# Fitting an antibody to a charged site on a PbsX family regulator

How does an antibody hold a surface that is comfortable in water? This site, on a PbsX family transcriptional regulator from Bifidobacterium, combines arginine-rich helices with a loop of mostly small residues and an aspartate. Any polar group buried there gives up water and needs a new partner.

The target sequence, which may be one domain of the protein: MSIKSERVRKGLTQQQLADKVPSMTRGRIAAYETGAIDVGNMTLDMALRFLEAFGRKALARQVRAVLIESPEGSKENDAK

The starting antibody Fv: VH: QVQLVQSGAEVKKPGASVKVSCKASGYTFTAYYINWMRQAPGQGLEWMGWIRPSSGDTTYADKFQGRVTFTLDTSISTAYMELSRLRSDDTAVYYCARHLSEAIRILYYWGQGTLVTVSS VL: DVVMTQSPLSLPVTLGQPASISCRSSQSELDADGDPAIHWYLQKPGQSPQLLIYLDSERASGVPDRFSGSGSGTDFTLKISRVEAEDVGVYYCMQIENERYTFGQGTKLEIK

Modelled complex:
Amino acid sequence: MSIKSERVRKGLTQQQLADKVPSMTRGRIAAYETGAIDVGNMTLDMALRFLEAFGRKALARQVRAVLIESPEGSKENDAK
Amino acid sequence: QVQLVQSGAEVKKPGASVKVSCKASGYTFTAYYINWMRQAPGQGLEWMGWIRPSSGDTTYADKFQGRVTFTLDTSISTAYMELSRLRSDDTAVYYCARHLSEAIRILYYWGQGTLVTVSS
Amino acid sequence: DVVMTQSPLSLPVTLGQPASISCRSSQSELDADGDPAIHWYLQKPGQSPQLLIYLDSERASGVPDRFSGSGSGTDFTLKISRVEAEDVGVYYCMQIENERYTFGQGTKLEIK
């Protein structure tokens, strides 16, 4: 799976995908797709923003809870 | 401070080879590709290819495939470009360049250029 | 086989006036989606090229805000709002696709 293949599957243009990712531009989307920006060096925050733009908000939340947020700061830990 | 310092000008005869060096400083040499370009007198920039120092992987532009070889000496943070079977239209300034960041592979730091003159 | 076509190739400009340079990839089609980003370089006389604009519109560090880049469809544009004497040189567009780099043929900007 790649950013381009997921974008095409969703029927989005590069500009439409850029509009769904905060502070993203068509040029940066194009760069991810063509290798001018290395996807493997993407920050975790940027990866999560792409997941959200592709409609994977629940997955993005799960990844954030596991890899970024501490248990003391998580409402889920307090609610149990 | 990132710097790329290239070897001095060369004068070669047709049929010879030339090897240009590019010594890098101010950054982790193995984290960034080195790209090579050339520019014939009065002409535009032409990409020749890149080498990935971490693996030694290379890509050559089709025009130079079979005549150009990129190599490294990581112990002295130096990249090399060797062009063989020189002809007069290989007369050019040759540049090495490093990309902007580990992720963003757009060329940003350039060497000062090396003039290679091929004449009988 | 990618060719980057710049227009114009020669650009004489009066100091203080705007300038505009366009760039098109030979792979571009009308309203084609998936075109690479365009990057812009200036090579001042006697110097190595320097990055001005990358990823269509982002200014490199230290580049004055009178330089701007934009693109839509098949055409990408570098604009200088007010040309200064230090802007003299050759401007190149560049794209990266499949880890291969392609430069345009250059636009020579001169003060008339």

All structures and binding effects here come from computation, not experiment. Antibody residues carry H: for the heavy chain or L: for the light chain, numbered sequentially along each, and target residues have no prefix. Each step is compared with the parent, the best design so far.

## Step 1: H:E102T + L:D56N

Q: What happens when two acids, in CDR-H3 and CDR-L2, become neutral?

A: H:E102T + L:D56N gives a large predicted loss. In the parent, the backbone of H:Glu102 hydrogen-bonds to Asn41, and L:Asp56 forms a salt bridge with Arg26. The variant cannot be placed reliably. Losing the bridge is a plausible cause, though neither swap is tested alone.

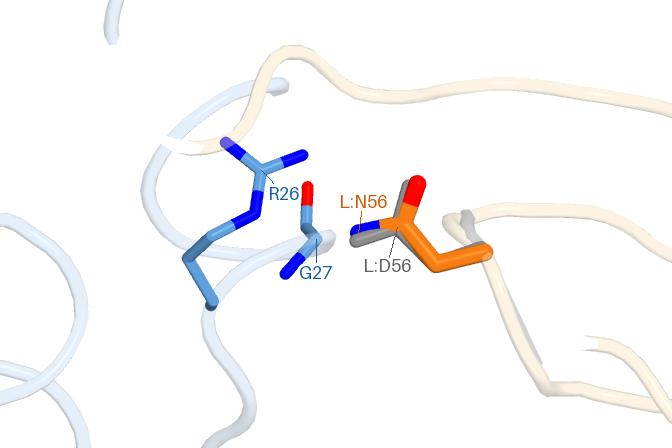
L:D56N near target Arg26 and Gly27, overlaid on the parent's pose, with the old side chain gray, the new one orange and target residues blue. The close-ups each come from a single predicted structure, whose polar contacts are dashed; the text follows the consensus of the predictions, so the two can differ.

## Step 2: L:E99R

Q: How does a charge reversal in CDR-L3 fare?

A: L:E99R ranks lower. L:Glu99 only grazes Thr34, and the variant's binding mode is uncertain, so contacts explain little. Positive charge may be unwelcome near so basic a site.

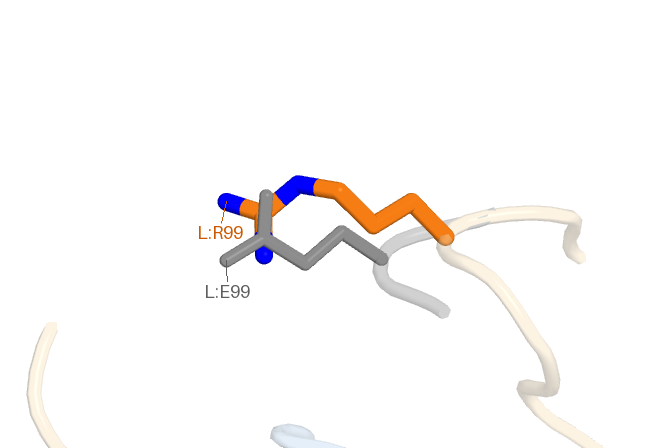
L:E99R, with no target residue close enough to draw.

## Step 3: H:R105T

Q: What if a CDR-H3 arginine becomes a short, neutral threonine?

A: Predicted affinity falls sharply with H:R105T. H:Arg105 shares a backbone hydrogen bond with Ala36, rests against Ala36 and Asp38, and pairs with the latter's charge. No dependable pose emerges for threonine, which probably lacks the reach to cover this loop.

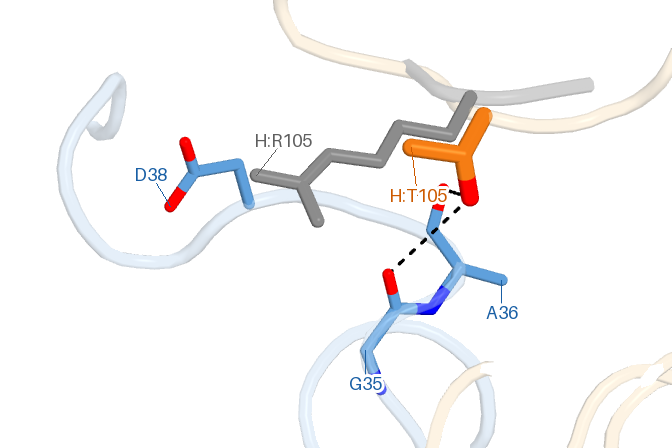
H:R105T beside target Gly35, Ala36 and Asp38.

## Step 4: L:N98Q

Q: Does lengthening a CDR-L3 amide by one carbon matter?

A: L:N98Q brings a predicted loss. L:Asn98 bonds to Thr34 backbone to backbone, which glutamine could also do in principle. Without a trustworthy model of the new complex, the cause stays open.

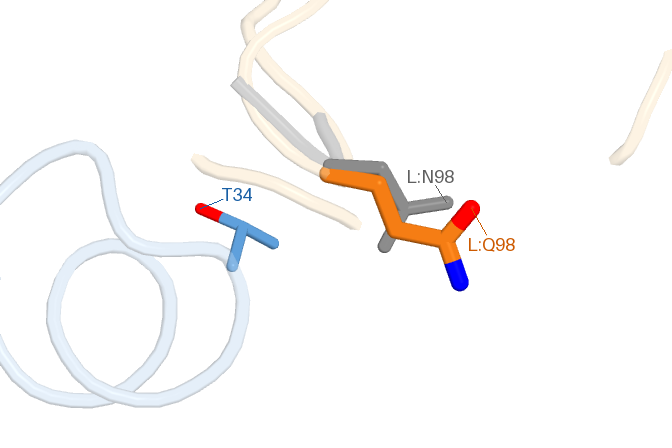
L:N98Q beside target Thr34.

## Step 5: L:A37E + L:D56L

Q: What if CDR-L1 gains an acid while CDR-L2 trades one for leucine?

A: L:A37E + L:D56L ranks far lower. In the parent, L:Ala37 sits against Gly27 and L:Asp56 pairs with Arg26. The variant's pose is unresolved, but glutamate may crowd the helix, and leucine cannot form a salt bridge.

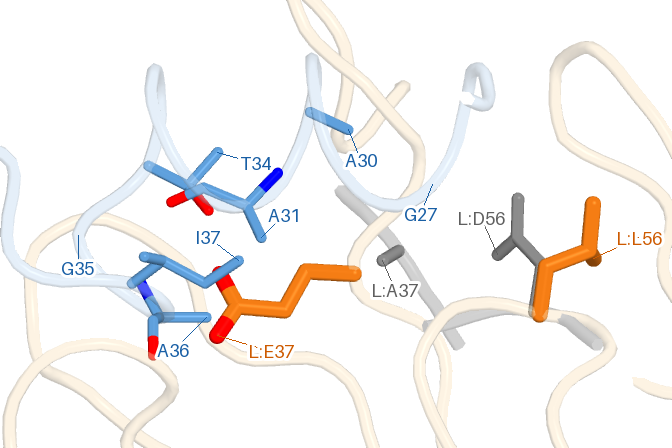
L:A37E + L:D56L overlaid on the parent's pose, near target Gly27, Ala30, Ala31 and Thr34 through Ile37.

## Step 6: H:I104W + H:I106R

Q: How does CDR-H3 respond when two isoleucines grow larger?

A: The predicted loss from H:I104W + H:I106R is large. H:Ile104 lightly brushes Arg28, Ala36 and Ile37, while H:Ile106 just reaches Ala36. The variant finds no convincing placement, perhaps because added bulk or charge disturbs the antibody loop.

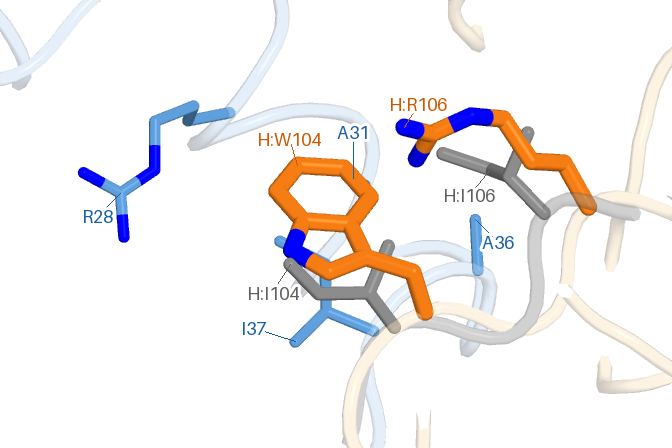
H:I104W + H:I106R near target Arg28, Ala31, Ala36 and Ile37.

## Step 7: H:I106L + L:I96P

Q: What comes of a leucine in CDR-H3 and a proline in CDR-L3?

A: With H:I106L + L:I96P, predicted affinity falls steeply. H:Ile106 skims Ala36, while L:Ile96 lies against it and hydrogen-bonds to Thr34 through its own backbone. The new geometry is uncertain. Proline restricts the backbone and could distort that bond, but leucine may contribute too.

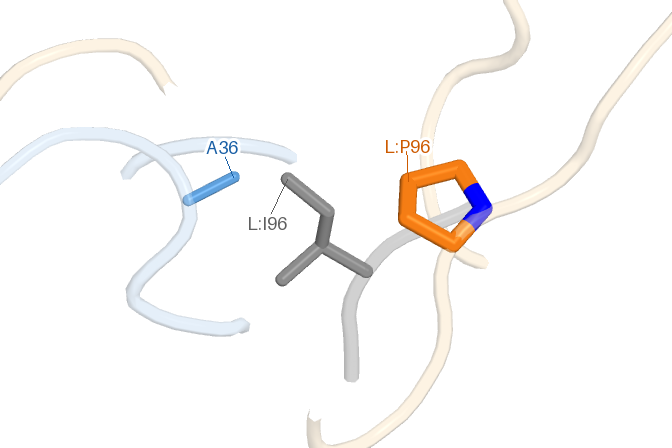
L:I96P beside target Ala36.

## Step 8: H:A103M

Q: What does a long, flexible side chain do in place of a CDR-H3 alanine?

A: H:A103M ranks lower. Like alanine, methionine touches Asn41 and shares a backbone hydrogen bond with Asp38, and it also reaches Tyr32 and Ile37. Fitting it there may cost more than the extra contact returns.

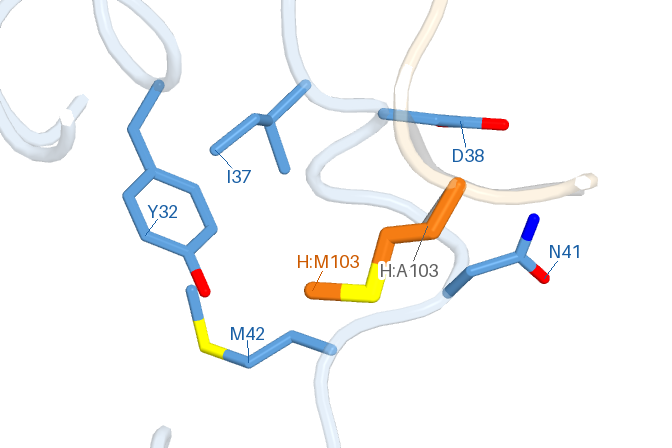
H:A103M among target Tyr32, Ile37, Asp38, Asn41 and Met42.

## Step 9: H:I104F

Q: How does an aromatic ring compare with H:Ile104?

A: H:I104F produces a predicted loss. The ring presses on Arg28 and Ile37, which isoleucine only brushes, but H:Arg105 loses its packing against Asp38 and L:Leu55 no longer rests on Ile37. Phenylalanine seems to fit at its neighbours' expense.

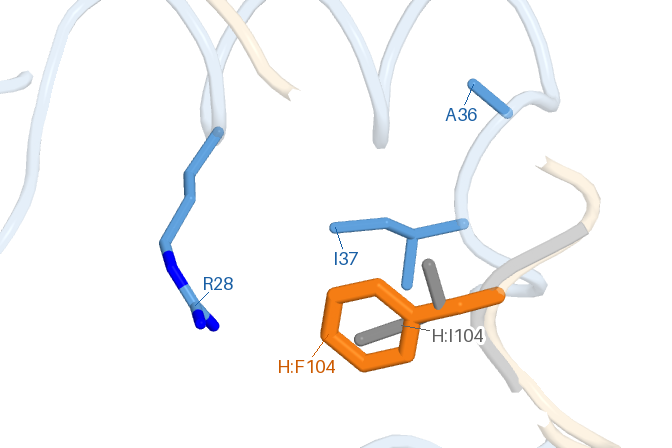
H:I104F near target Arg28, Ala36 and Ile37.

## Step 10: H:I104G

Q: And if the same side chain is removed?

A: H:I104G ranks far lower. Isoleucine's faint contacts hardly explain this, and the variant has no reliable pose. The branched side chain may support the shape of CDR-H3, which glycine would loosen.

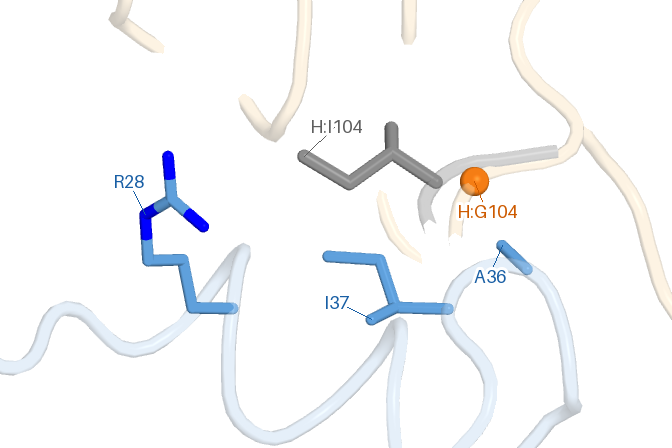
H:I104G near target Arg28, Ala36 and Ile37.

## Step 11: L:D35S + L:N98D

Q: What if CDR-L1 gives up an acid and CDR-L3 acquires one?

A: L:D35S + L:N98D yields a predicted gain and becomes the parent. L:Ser35 keeps aspartate's backbone hydrogen bond to Arg26, adds another to Gln14, and bonds to Arg26 through its hydroxyl. L:Asp98 retains the backbone link to Thr34.

Elsewhere, the backbone of L:Asp33 gains a bond to Arg7, while H:Glu102 loses its bond to Asn41 and H:Arg105 its packing against Asp38. Serine's bonds may help, but the two swaps cannot be separated.

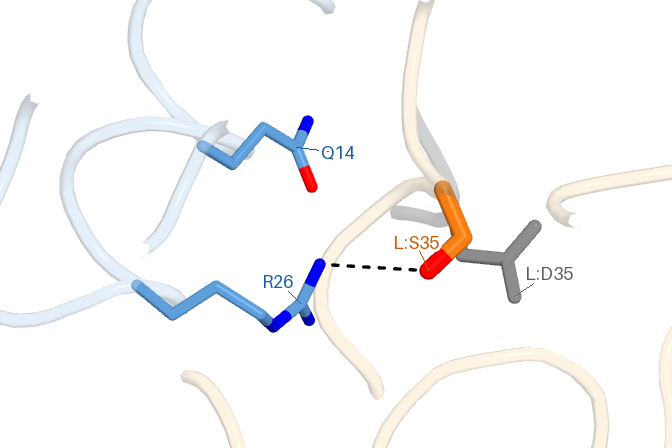
L:D35S beside target Gln14 and Arg26.

## Step 12: H:A103G

Q: What follows when H:Ala103 loses its methyl group?

A: Predicted affinity rises with H:A103G, and the swap is carried forward. The backbone bond with Asp38 survives, although contact with Asn41 disappears, as does the bond from L:Asp33 to Arg7. Since methionine ranks below alanine and glycine above it, a smaller residue may let the backbones meet more comfortably.

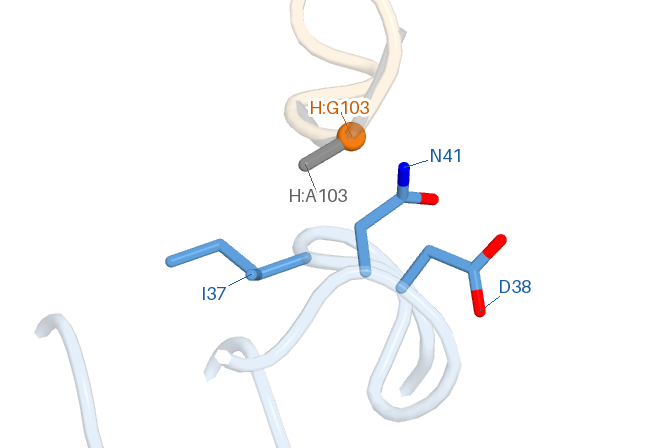
H:A103G near target Ile37, Asp38 and Asn41.

## Step 13: H:A31S + L:D33Q

Q: How do a serine in CDR-H1 and a glutamine in CDR-L1 fare together?

A: H:A31S + L:D33Q ranks higher and is the new parent. L:Asp33 rests against Thr13, whereas L:Gln33 hydrogen-bonds to Arg7 through its backbone. Neither H:Ala31 nor H:Ser31 makes lasting target contact, which points toward the light-chain swap without isolating it.

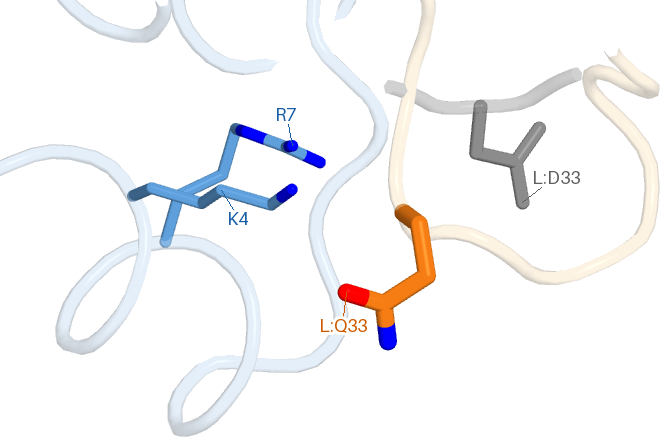
L:D33Q near target Lys4 and Arg7, with the old binder overlaid on the new pose.

## Step 14: L:S35D + L:E58K

Q: What if L:Ser35 returns to aspartate while a CDR-L2 charge is reversed?

A: L:S35D + L:E58K causes a large predicted loss. L:Asp35 keeps the backbone bond to Gln14 but lets go of Arg26, and L:Lys58 loses glutamate's salt bridge with Arg28. L:Leu55 also slips off Gly27 and Arg28, and L:Pro36 off Thr34. A new bridge between L:Asp31 and Lys4 apparently cannot make up for these losses.

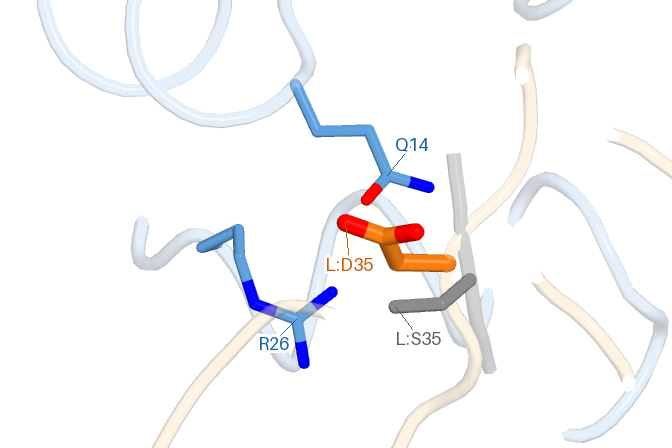
L:S35D beside target Gln14 and Arg26.

## Step 15: L:P36T + L:D56Y

Q: What happens when two partners of Arg26 become hydroxyl-bearing residues?

A: L:P36T + L:D56Y ranks far lower. In the parent, L:Pro36 lies against Thr34 and offers its backbone to Arg26. L:Asp56 bridges to Arg26, touches Gly27 and bonds to that glycine's backbone. The variant cannot be positioned with confidence, and losing either proline's rigidity or the acid could be responsible.

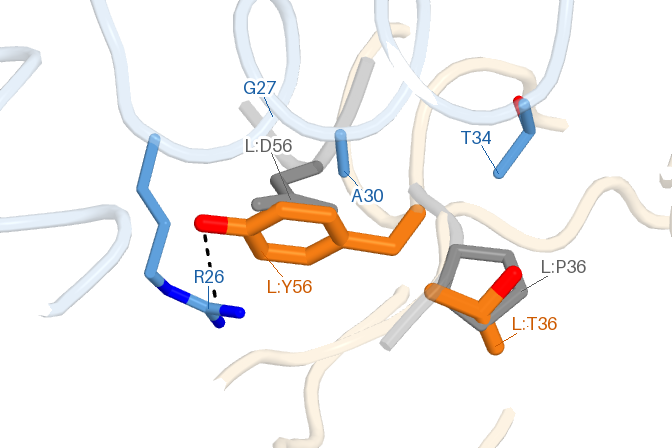
L:P36T + L:D56Y near target Arg26, Gly27, Ala30 and Thr34.

## Step 16: H:R105S

Q: How does serine compare with H:Arg105 in this parent?

A: Predicted affinity falls a long way with H:R105S. Serine preserves the backbone bond with Ala36 but loses the packing against it, while H:Ile104 settles onto Ile37. Arginine shows no salt bridge to Asp38 in this parent, so its length and packing may be what both serine and threonine lack.

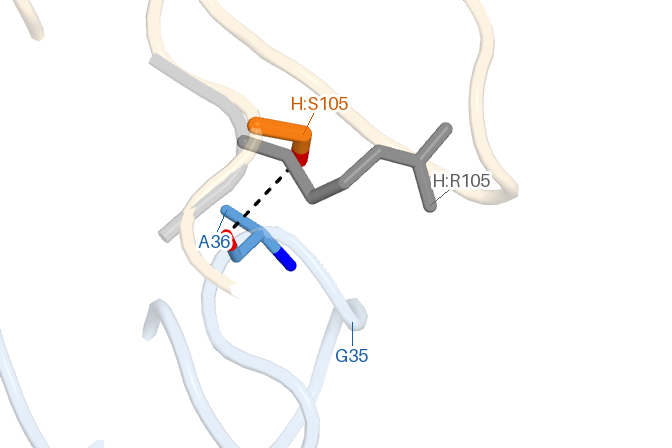
H:R105S beside target Gly35 and Ala36.

## Step 17: L:A32D

Q: What does an extra acid in CDR-L1 do?

A: L:A32D leaves predicted affinity about level, and the parent stays. Alanine's backbone bond to Arg7 is lost and L:Asp32 finds no lasting partner, but L:Asp31 gains a salt bridge with Lys4. These changes may cancel.

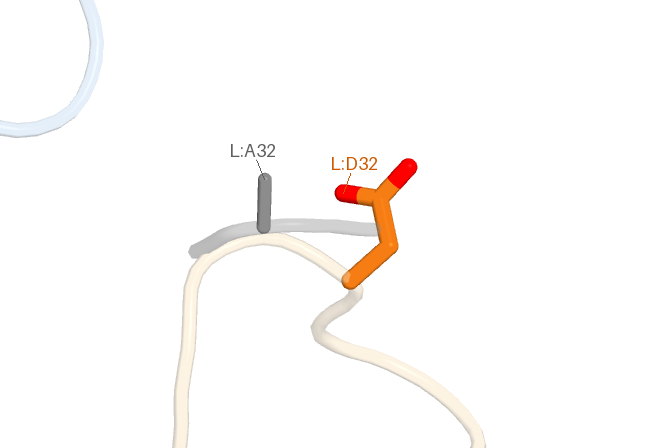
L:A32D, with the old binder overlaid on the new pose and no target residue close enough to draw.

## Step 18: L:A32D + L:Q33D

Q: What if that acid comes with a second one next door?

A: L:A32D + L:Q33D ranks lower. Both backbone bonds to Arg7 vanish, although L:Asp33 forms a salt bridge with Arg7, touches Thr13 and bonds to the backbone of Gln14. Because L:A32D alone changes little, L:Q33D is the likely cause. Stripping water from clustered acids may cost more than the bridge repays.

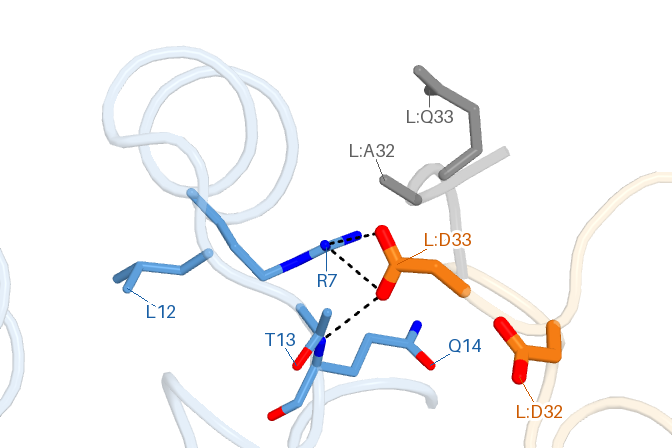
L:A32D + L:Q33D near target Arg7, Leu12, Thr13 and Gln14, with the old binder overlaid on the new pose.

## The resulting design

The best design of the series is the parent from step 13: VH: QVQLVQSGAEVKKPGASVKVSCKASGYTFTSYYINWMRQAPGQGLEWMGWIRPSSGDTTYADKFQGRVTFTLDTSISTAYMELSRLRSDDTAVYYCARHLSEGIRILYYWGQGTLVTVSS VL: DVVMTQSPLSLPVTLGQPASISCRSSQSELDAQGSPAIHWYLQKPGQSPQLLIYLDSERASGVPDRFSGSGSGTDFTLKISRVEAEDVGVYYCMQIEDERYTFGQGTKLEIK

It carries H:A31S + H:A103G + L:D33Q + L:D35S + L:N98D and ranks far higher than the start. Its interface is predicted with moderate confidence.

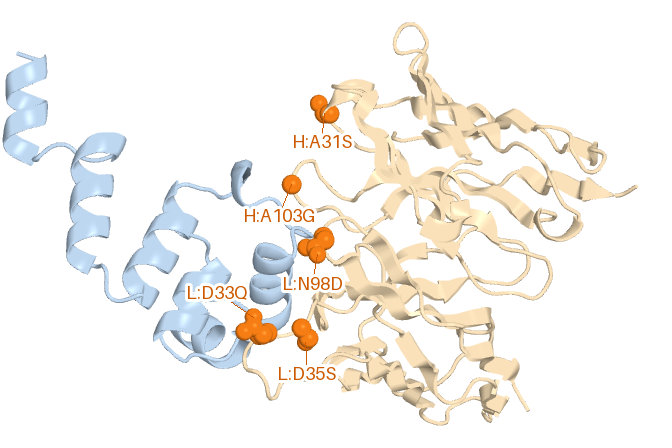
The whole final complex, with the target pale blue, the binder pale orange and side chains that differ from the start as orange spheres.

## What this target wants from a binder

Along the helices, the predictions favor well-placed acids: L:Asp56 facing Arg26 and L:Glu58 facing Arg28. Every variant that replaces either ranks far lower, though always alongside a second swap. L:Pro36, L:Ala37, L:Leu55 and the framework residue L:Phe76 supply nonpolar packing around them. In CDR-L1, the favored designs use neutral, polar L:Gln33 and L:Ser35, whose hydrogen bonds reach Arg7, Gln14 and Arg26 mostly through the antibody backbone.

Along the target loop, the predictions favor backbone hydrogen bonds: H:Gly103 with Asp38, H:Arg105 with Ala36, and L:Ile96 and L:Asp98 with Thr34. Among the residues tried, CDR-H3 does best with tiny H:Gly103, branched H:Ile104 and long H:Arg105.

They argue against adding bulk at H:103 or H:104, trimming H:104 or H:105, and turning light-chain acids into bases. An extra contact or salt bridge is not enough to justify a swap here, since several variants gain one and still fall in predicted affinity.